The starting design is an antibody Fv that sits across a partly helical, partly looped surface of a bacterial non-canonical purine NTP phosphatase/PRRC1 domain-containing protein. Every structure and outcome here is a computed prediction, with no affinity measurement behind it.

The target sequence, which may be a single domain of the protein: MVETVVVSSQNRKEGLCALMAEFFRLDGCKDVRADAPGYMAPEKIVGSLKDHAPALTCRRTDTRGTAVILDTVLVEGGAVDLSDVVSRLQLFSSAVLAIEGELHLVVPQRVGGCDGEELTRALLKRLGLRANRIWSL

The starting design: VH: EVQLVESGGGLVQPGGSLRLSCAASEFTISQYELSWVRQAPGKGLEWVSVIYPEGDIDYADSVKGRFTISRDNSKNTLYLQMNSLRAEDTGVYYCARMALGSKHYWGQGTLVTVSS VL: DIQMTQSPSSLSASVGDRVTITCQASQDVWIFFNWYQQKPGKAPKLLIFDASKLQTGVPSRFSASGSGTDFTFTISSLQPEDIATYYCHQWLLDPGTFGQGTRLEIK

A model of the two together, with the target as the first chain:
């Protein structure tokens, strides 16, 4: 019998997604989809080079029904593939721009010896991208 | 294939000016971080300046106030205006596209000689 | 500014030798770290990006490892065409800084 649970980057990502999904649900958002147990999976967003499913999508109950796209960035648990990070950020940024939605990013407080939010802002600057909110968790 | 071609180097007196150009092909320069990097004869590489996709700019302390990076998106060309040139500015000037998680591209360089 | 301490400054080795070059950053640069090869009269050529990833078309005898502050570059079996100067490079913070270079020669 094996009782040891190996914590991976996917388990941490799922935990962060679940927290954010509950937050948005309690904040009155509807149609919450998340890459986490107990939620419907977010739908893929079609890209010119590669499709990606965000970590979470929902809609606000404001007068416009604002779409929210949330993704996790630099969450540890294996080798980081920066080309995949860039591909995801570019696609989701383009998607929210097209629909006048919000882009939210969840990042770890620390990435190695670097501050995760500062590192993430540096990535956005180099790519010429913007996010509506960065959640340092 | 992505290409970067520098031009505008030459011999100039101390205190003089030069304008370097870097013509880019096969990509849109406004979408990428672009840098000037120089190399004095027999020496290592030294970063000079950068322009980011949204137009933010930074310079090495050794050139700040004397050099100006710019781009003309309609010509797909990066520039470096070099004023108040000094002997220590002598070297080969490279234009480079650096990108996260993907290929970096360098031009072949253009020689700037500052000598009395 | 982030200082890059590269060692050795020069190295002489025989064909077939394993060659190791190290680089230390004065502060954590995570994986915003490259290795370049430069031959006389030529532009620098990217060999390694993201600290450890081999650029397309670069022979598998080249490898690198590290993250944070300590980085290592290795040629597993030196070939005559590997004579060049090698530079490490961080670009997390402006100014992006290079090591002083390692001049590699064949004995």

Binder residues carry H: for the heavy chain or L: for the light chain, and target residues have no prefix. Numbering runs sequentially along each chain and follows no antibody scheme.

The heavy chain covers the end of a target helix and the loop after it. H:E33 forms a salt bridge with R126, while H:Y52, H:P53, H:E54 and H:D56 of CDR-H2 line the stretch from K125 to R130. In CDR-H3, H:L100 lies against V86, L123, R126 and L127.

The light chain covers a more hydrophobic area. L:W30 rests among L74, V80, L82, V111 and L119, L:F32 meets L119 and L123, and L:I31 and L:D50 both touch L82. L:D28 hydrogen-bonds to the backbone of G113, L:K53 pairs with D81, and the backbones of L:W91 and L:L92 hydrogen-bond to R126. Each variant is compared with the baseline, the best design up to that point.

L:G96Y, in CDR-L3, leaves predicted affinity about the same. The glycine has no stable contact with the target, whereas the tyrosine hydrogen-bonds to R126, and L:F32 also comes against that arginine. R126 already has several polar partners, so another may add little. The glycine stays.

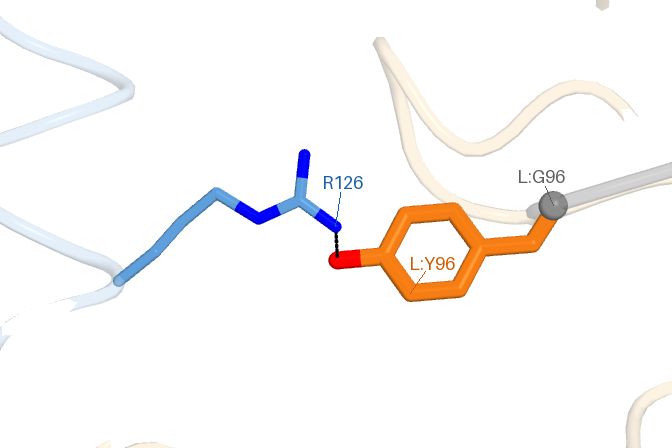
L:G96Y beside R126, with the old side chain in gray, the new one in orange and the target in blue. In every panel, a dashed line is a polar contact in that particular model; only those that persist from model to model count as bonds in the text.

With H:P53L, in CDR-H2, predicted affinity falls. Proline sits against R126 and G128, but leucine, although larger, only grazes R126 and L127. The compact ring probably suits the end of the helix, and its restricted backbone may help shape the binder loop. The baseline is unchanged.

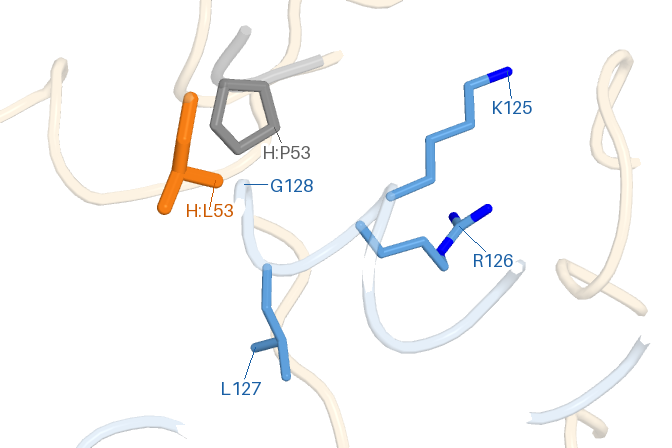
H:P53L with target residues K125, R126, L127 and G128.

The H:D56G variant, in the same loop, ranks lower. Aspartate lies against K125, and glycine gives up that contact. Elsewhere L:D94 gains a salt bridge to K125 and L:L92 reaches L119, without making up the difference. Losing an acidic side chain near the lysine, or loosening the loop, could account for the drop. The aspartate is retained.

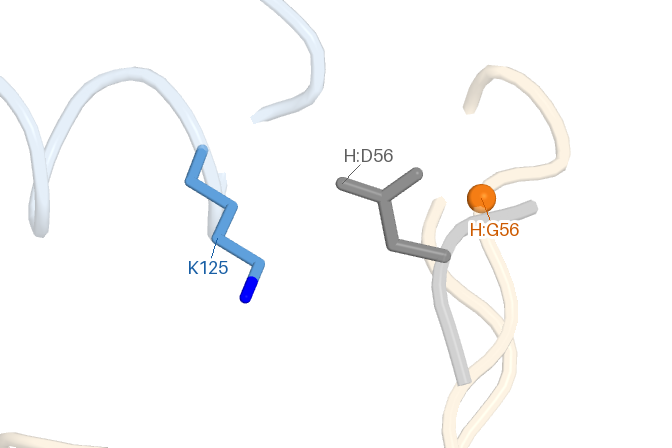
H:D56G and the target's K125.

L:D50V, in CDR-L2, is strongly disfavored by the calculation. Valine touches L82 as aspartate does, but the surroundings rearrange: L:W30 and L:I31 lose L82, while L:F32 picks it up. A hydrophobic side chain is chemically compatible with leucine, yet this one appears to disturb the way CDR-L1 fits around it. The replacement is dropped.

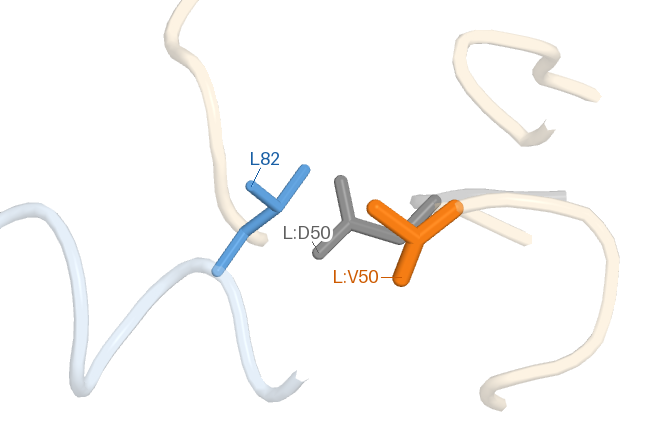
L:D50V next to target residue L82.

Predicted affinity falls sharply with H:P53A. Where proline meets R126 and G128, alanine keeps only a faint contact with G128, and neighboring H:Y52 no longer rests on R126. A salt bridge between L:D94 and K125 appears but does not compensate. Since both a larger and a smaller residue rank lower, proline's shape and rigidity seem to matter more than size alone. It stays in place.

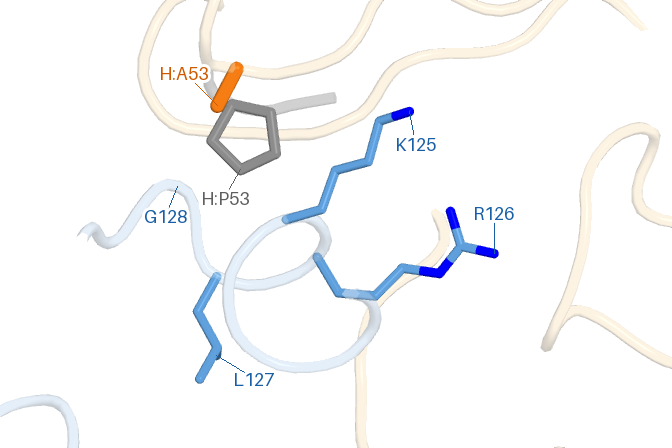
H:P53A alongside the target segment from K125 to G128.

With H:E54L, in CDR-H2, predicted affinity rises. Glutamate touches G128 and forms a salt bridge with R130, and leucine makes nonpolar contact with both. A surface salt bridge often returns little once the cost of stripping water from its charges is paid, so covering the glycine and the arginine's hydrocarbon stem may be the better exchange. This variant becomes the baseline.

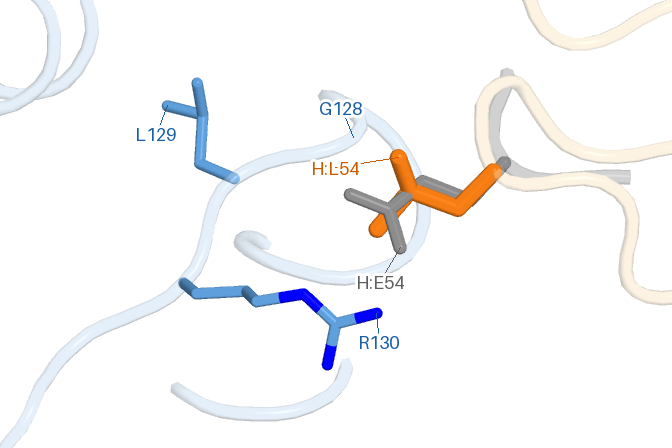
H:E54L with G128, L129 and R130 of the target.

H:P53A, now made alongside H:L54, ranks lower. In this baseline proline contacts R126, L127 and G128, while alanine merely brushes G128. H:Y52 trades its close fit on R126 for a hydrogen bond, H:L100 loses V86, and L:L92 loses its backbone hydrogen bond to R126. Effects in both chains support a structural role for the proline, which is kept.

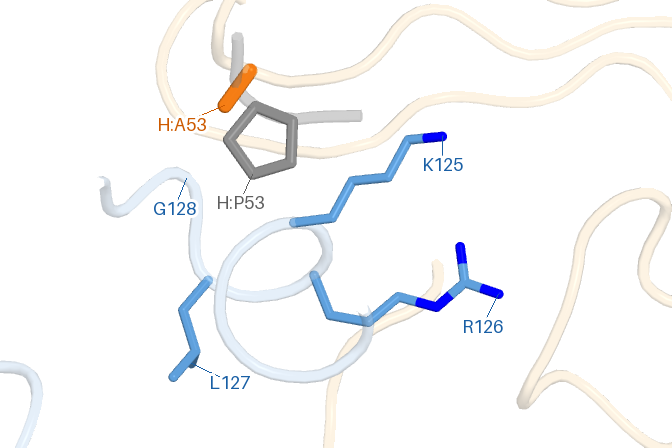
H:P53A in the H:L54 background, with K125, R126, L127 and G128.

Repeating L:G96Y on the current baseline gives no appreciable change in rank. Tyrosine again supplies a hydrogen bond to R126 where glycine has no lasting contact. In both backgrounds, the new bond may do little more than replace one to water. It is not carried forward.

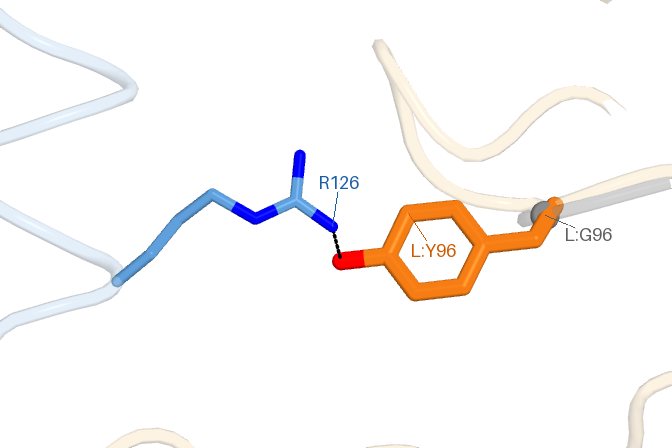
L:G96Y in the H:L54 background, near R126.

Predicted affinity is lower for L:D50M. Methionine preserves the contact with L82, but the salt bridge from L:K53 to D81 disappears, and H:P53 loses L127. Both a branched and a flexible hydrophobic residue are now disfavored here, which suggests that aspartate helps organize its neighbors in a way they cannot. L:D50 remains.

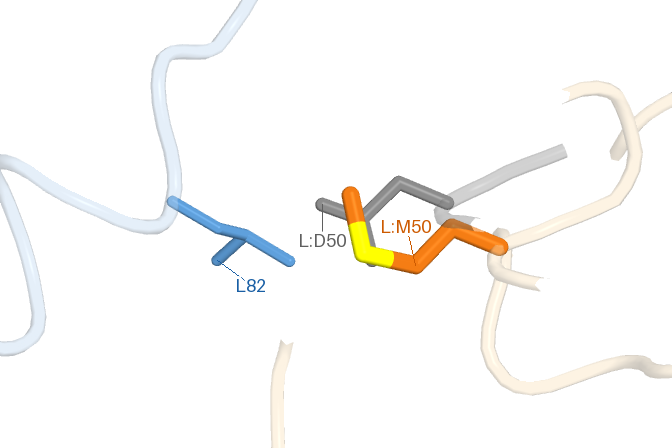
L:D50M beside the target's L82.

L:I31L, in CDR-L1, ranks level with the baseline. Either isomer lies against L82, so the position of the branch seems unimportant for this contact. H:L100 loses V86 in this model with no evident cost. The baseline keeps isoleucine.

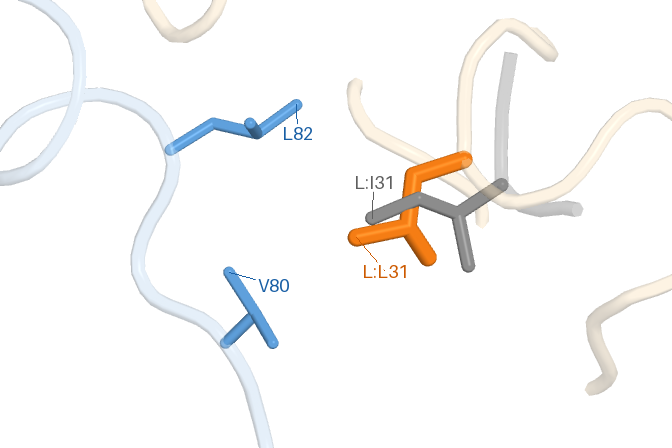
L:I31L with target residues V80 and L82.

The calculation is indifferent to H:D56E. Aspartate only skims K125 in the current baseline, and the longer glutamate reaches it to form a salt bridge. The gain may be offset by the cost of ordering flexible, well-hydrated side chains. Taken with the glycine variant, this suggests that either acid serves, whereas removing the side chain does harm. Aspartate is kept.

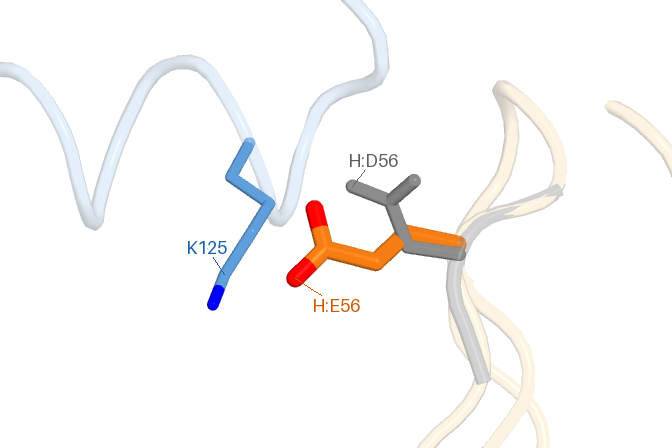
H:D56E near K125 of the target.

L:V29F, in CDR-L1, has little effect on predicted affinity. Valine has a marginal contact with C114, and phenylalanine has no persistent target contact. Around it, L:F32 and L:W91 gain L82, H:L100 loses R126, and L:D28 loses both C114 and its hydrogen bond to G113. These gains and losses may roughly cancel, and the replacement is not adopted.

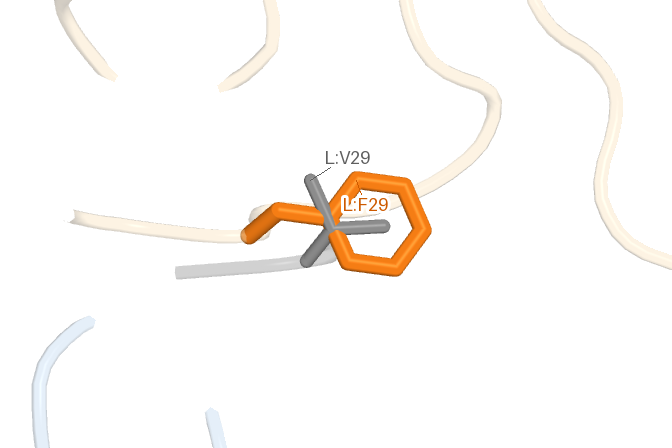
L:V29F, with no target residue close enough to be drawn.

H:L54R ranks about the same as the baseline. Arginine lies against G128 and R130 just as leucine does, although it brings a positive charge close to that of R130. Its long stem may provide similar nonpolar contact. With leucine ranking above glutamate and arginine matching leucine, charge complementarity does not appear to govern this position. Leucine stays.

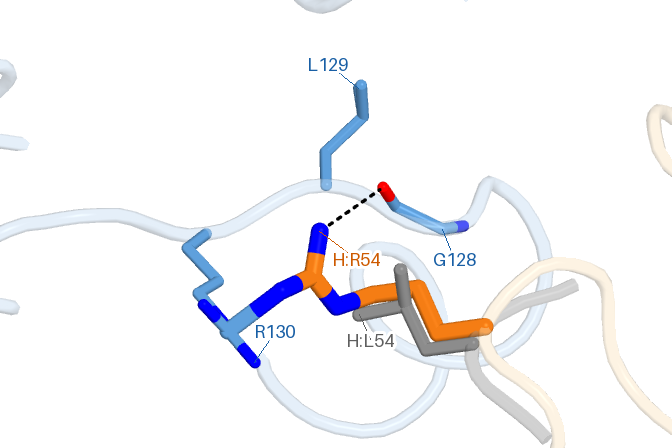
H:L54R with the target loop residues G128, L129 and R130.

Predicted affinity holds steady with H:Y52F, in CDR-H2. Both rings rest against K125 and R126. The useful part is probably the aromatic surface lying along these long side chains, with little contribution from the hydroxyl. The baseline retains tyrosine.

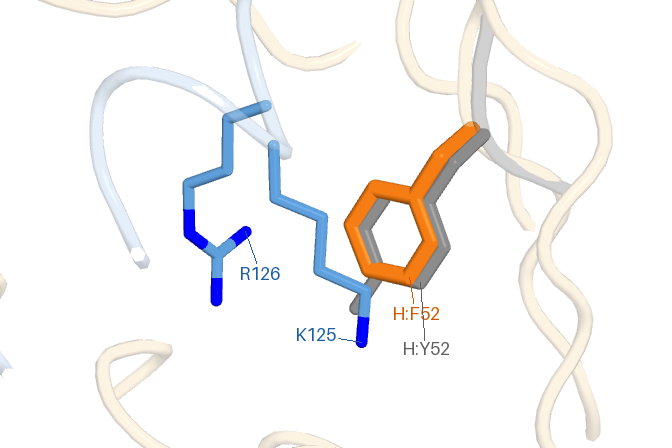
H:Y52F beside K125 and R126.

L:F32L, in CDR-L1, is favored by the calculation. Phenylalanine contacts L119, L123 and R126 in the baseline, while the smaller leucine makes only light contact with L82 and R126. Meanwhile L:W30 extends its reach to L123. Removing the ring may let the tryptophan settle more fully into the hydrophobic patch, since leucine's own contacts do not explain the gain. This variant, which also carries H:E54L, becomes the baseline.

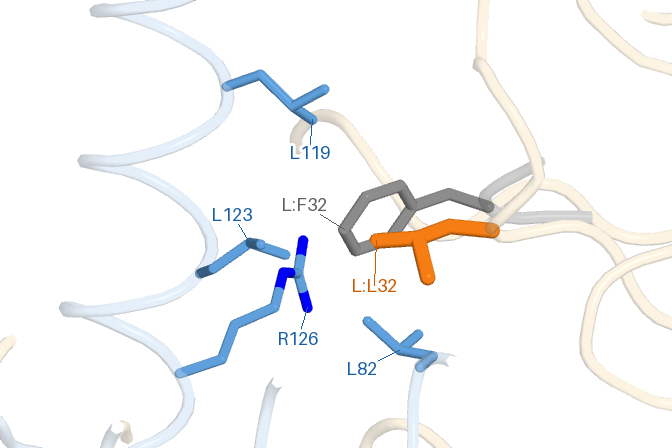
L:F32L among target residues L82, L119, L123 and R126.

H:M98F, in CDR-H3, is neither favored nor disfavored. Methionine has no sustained contact with the target, and phenylalanine gains none. The ring seems to be accommodated without consequence for the interface, and methionine is kept.

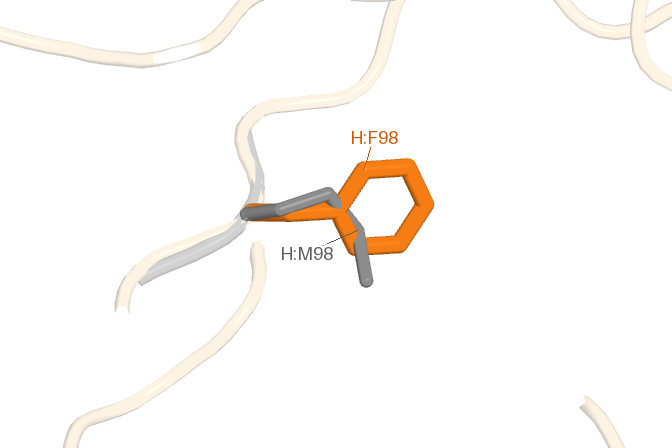
H:M98F, with no target residue near enough to appear.

H:E33R, in CDR-H1, leaves the ranking essentially where it is. The salt bridge to R126 gives way to a close approach of like charges, which would ordinarily be costly. Elsewhere L:L32 settles against R126 and L:D94 forms a salt bridge with K125. These may compensate, or the original pair may contribute little; the contacts do not settle which. Glutamate stays.

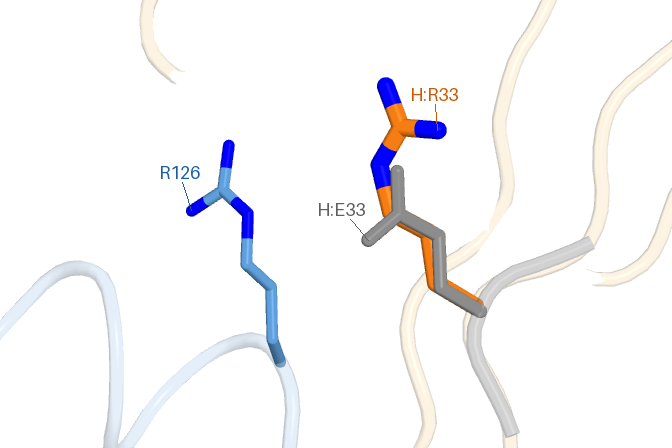
H:E33R next to the target's R126.

The best design overall carries H:E54L and L:F32L. It ranks far higher than the start, and its interface is predicted with confidence.

Its sequence: VH: EVQLVESGGGLVQPGGSLRLSCAASEFTISQYELSWVRQAPGKGLEWVSVIYPLGDIDYADSVKGRFTISRDNSKNTLYLQMNSLRAEDTGVYYCARMALGSKHYWGQGTLVTVSS VL: DIQMTQSPSSLSASVGDRVTITCQASQDVWILFNWYQQKPGKAPKLLIFDASKLQTGVPSRFSASGSGTDFTFTISSLQPEDIATYYCHQWLLDPGTFGQGTRLEIK

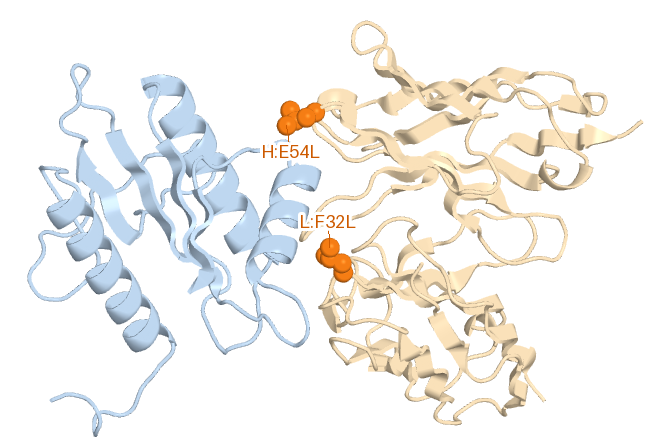
The whole final complex, with the target in pale blue, the binder in pale orange and the side chains that differ from the start as orange spheres.

Against this target, the predictions favor a binder that covers the hydrophobic surface around L82, L119 and L123 and encloses R126. In the models, tryptophan at L:30 and leucine at H:100 supply much of the hydrophobic contact, and the backbones of L:W91 and L:L92 hold the arginine. L:D28 and L:K53 add polar links to G113 and D81. None of these positions is varied, so their importance is inferred from the structures alone.

Among the varied positions, the calculation favors proline at H:53, aspartate at L:50 and leucine over phenylalanine at L:32. At H:54 it prefers leucine to glutamate, with arginine doing about as well as leucine. Tyrosine or phenylalanine serves at H:52, either acid at H:56, and isoleucine or leucine at L:31.

The replacements to avoid are leucine or alanine at H:53, valine or methionine at L:50, and glycine at H:56. An added hydrogen bond to R126 or salt bridge to K125 brings no predicted gain in these variants. The predictions seem to reward side chains that fit the surface and leave their neighbors well seated more than they reward extra polar contacts.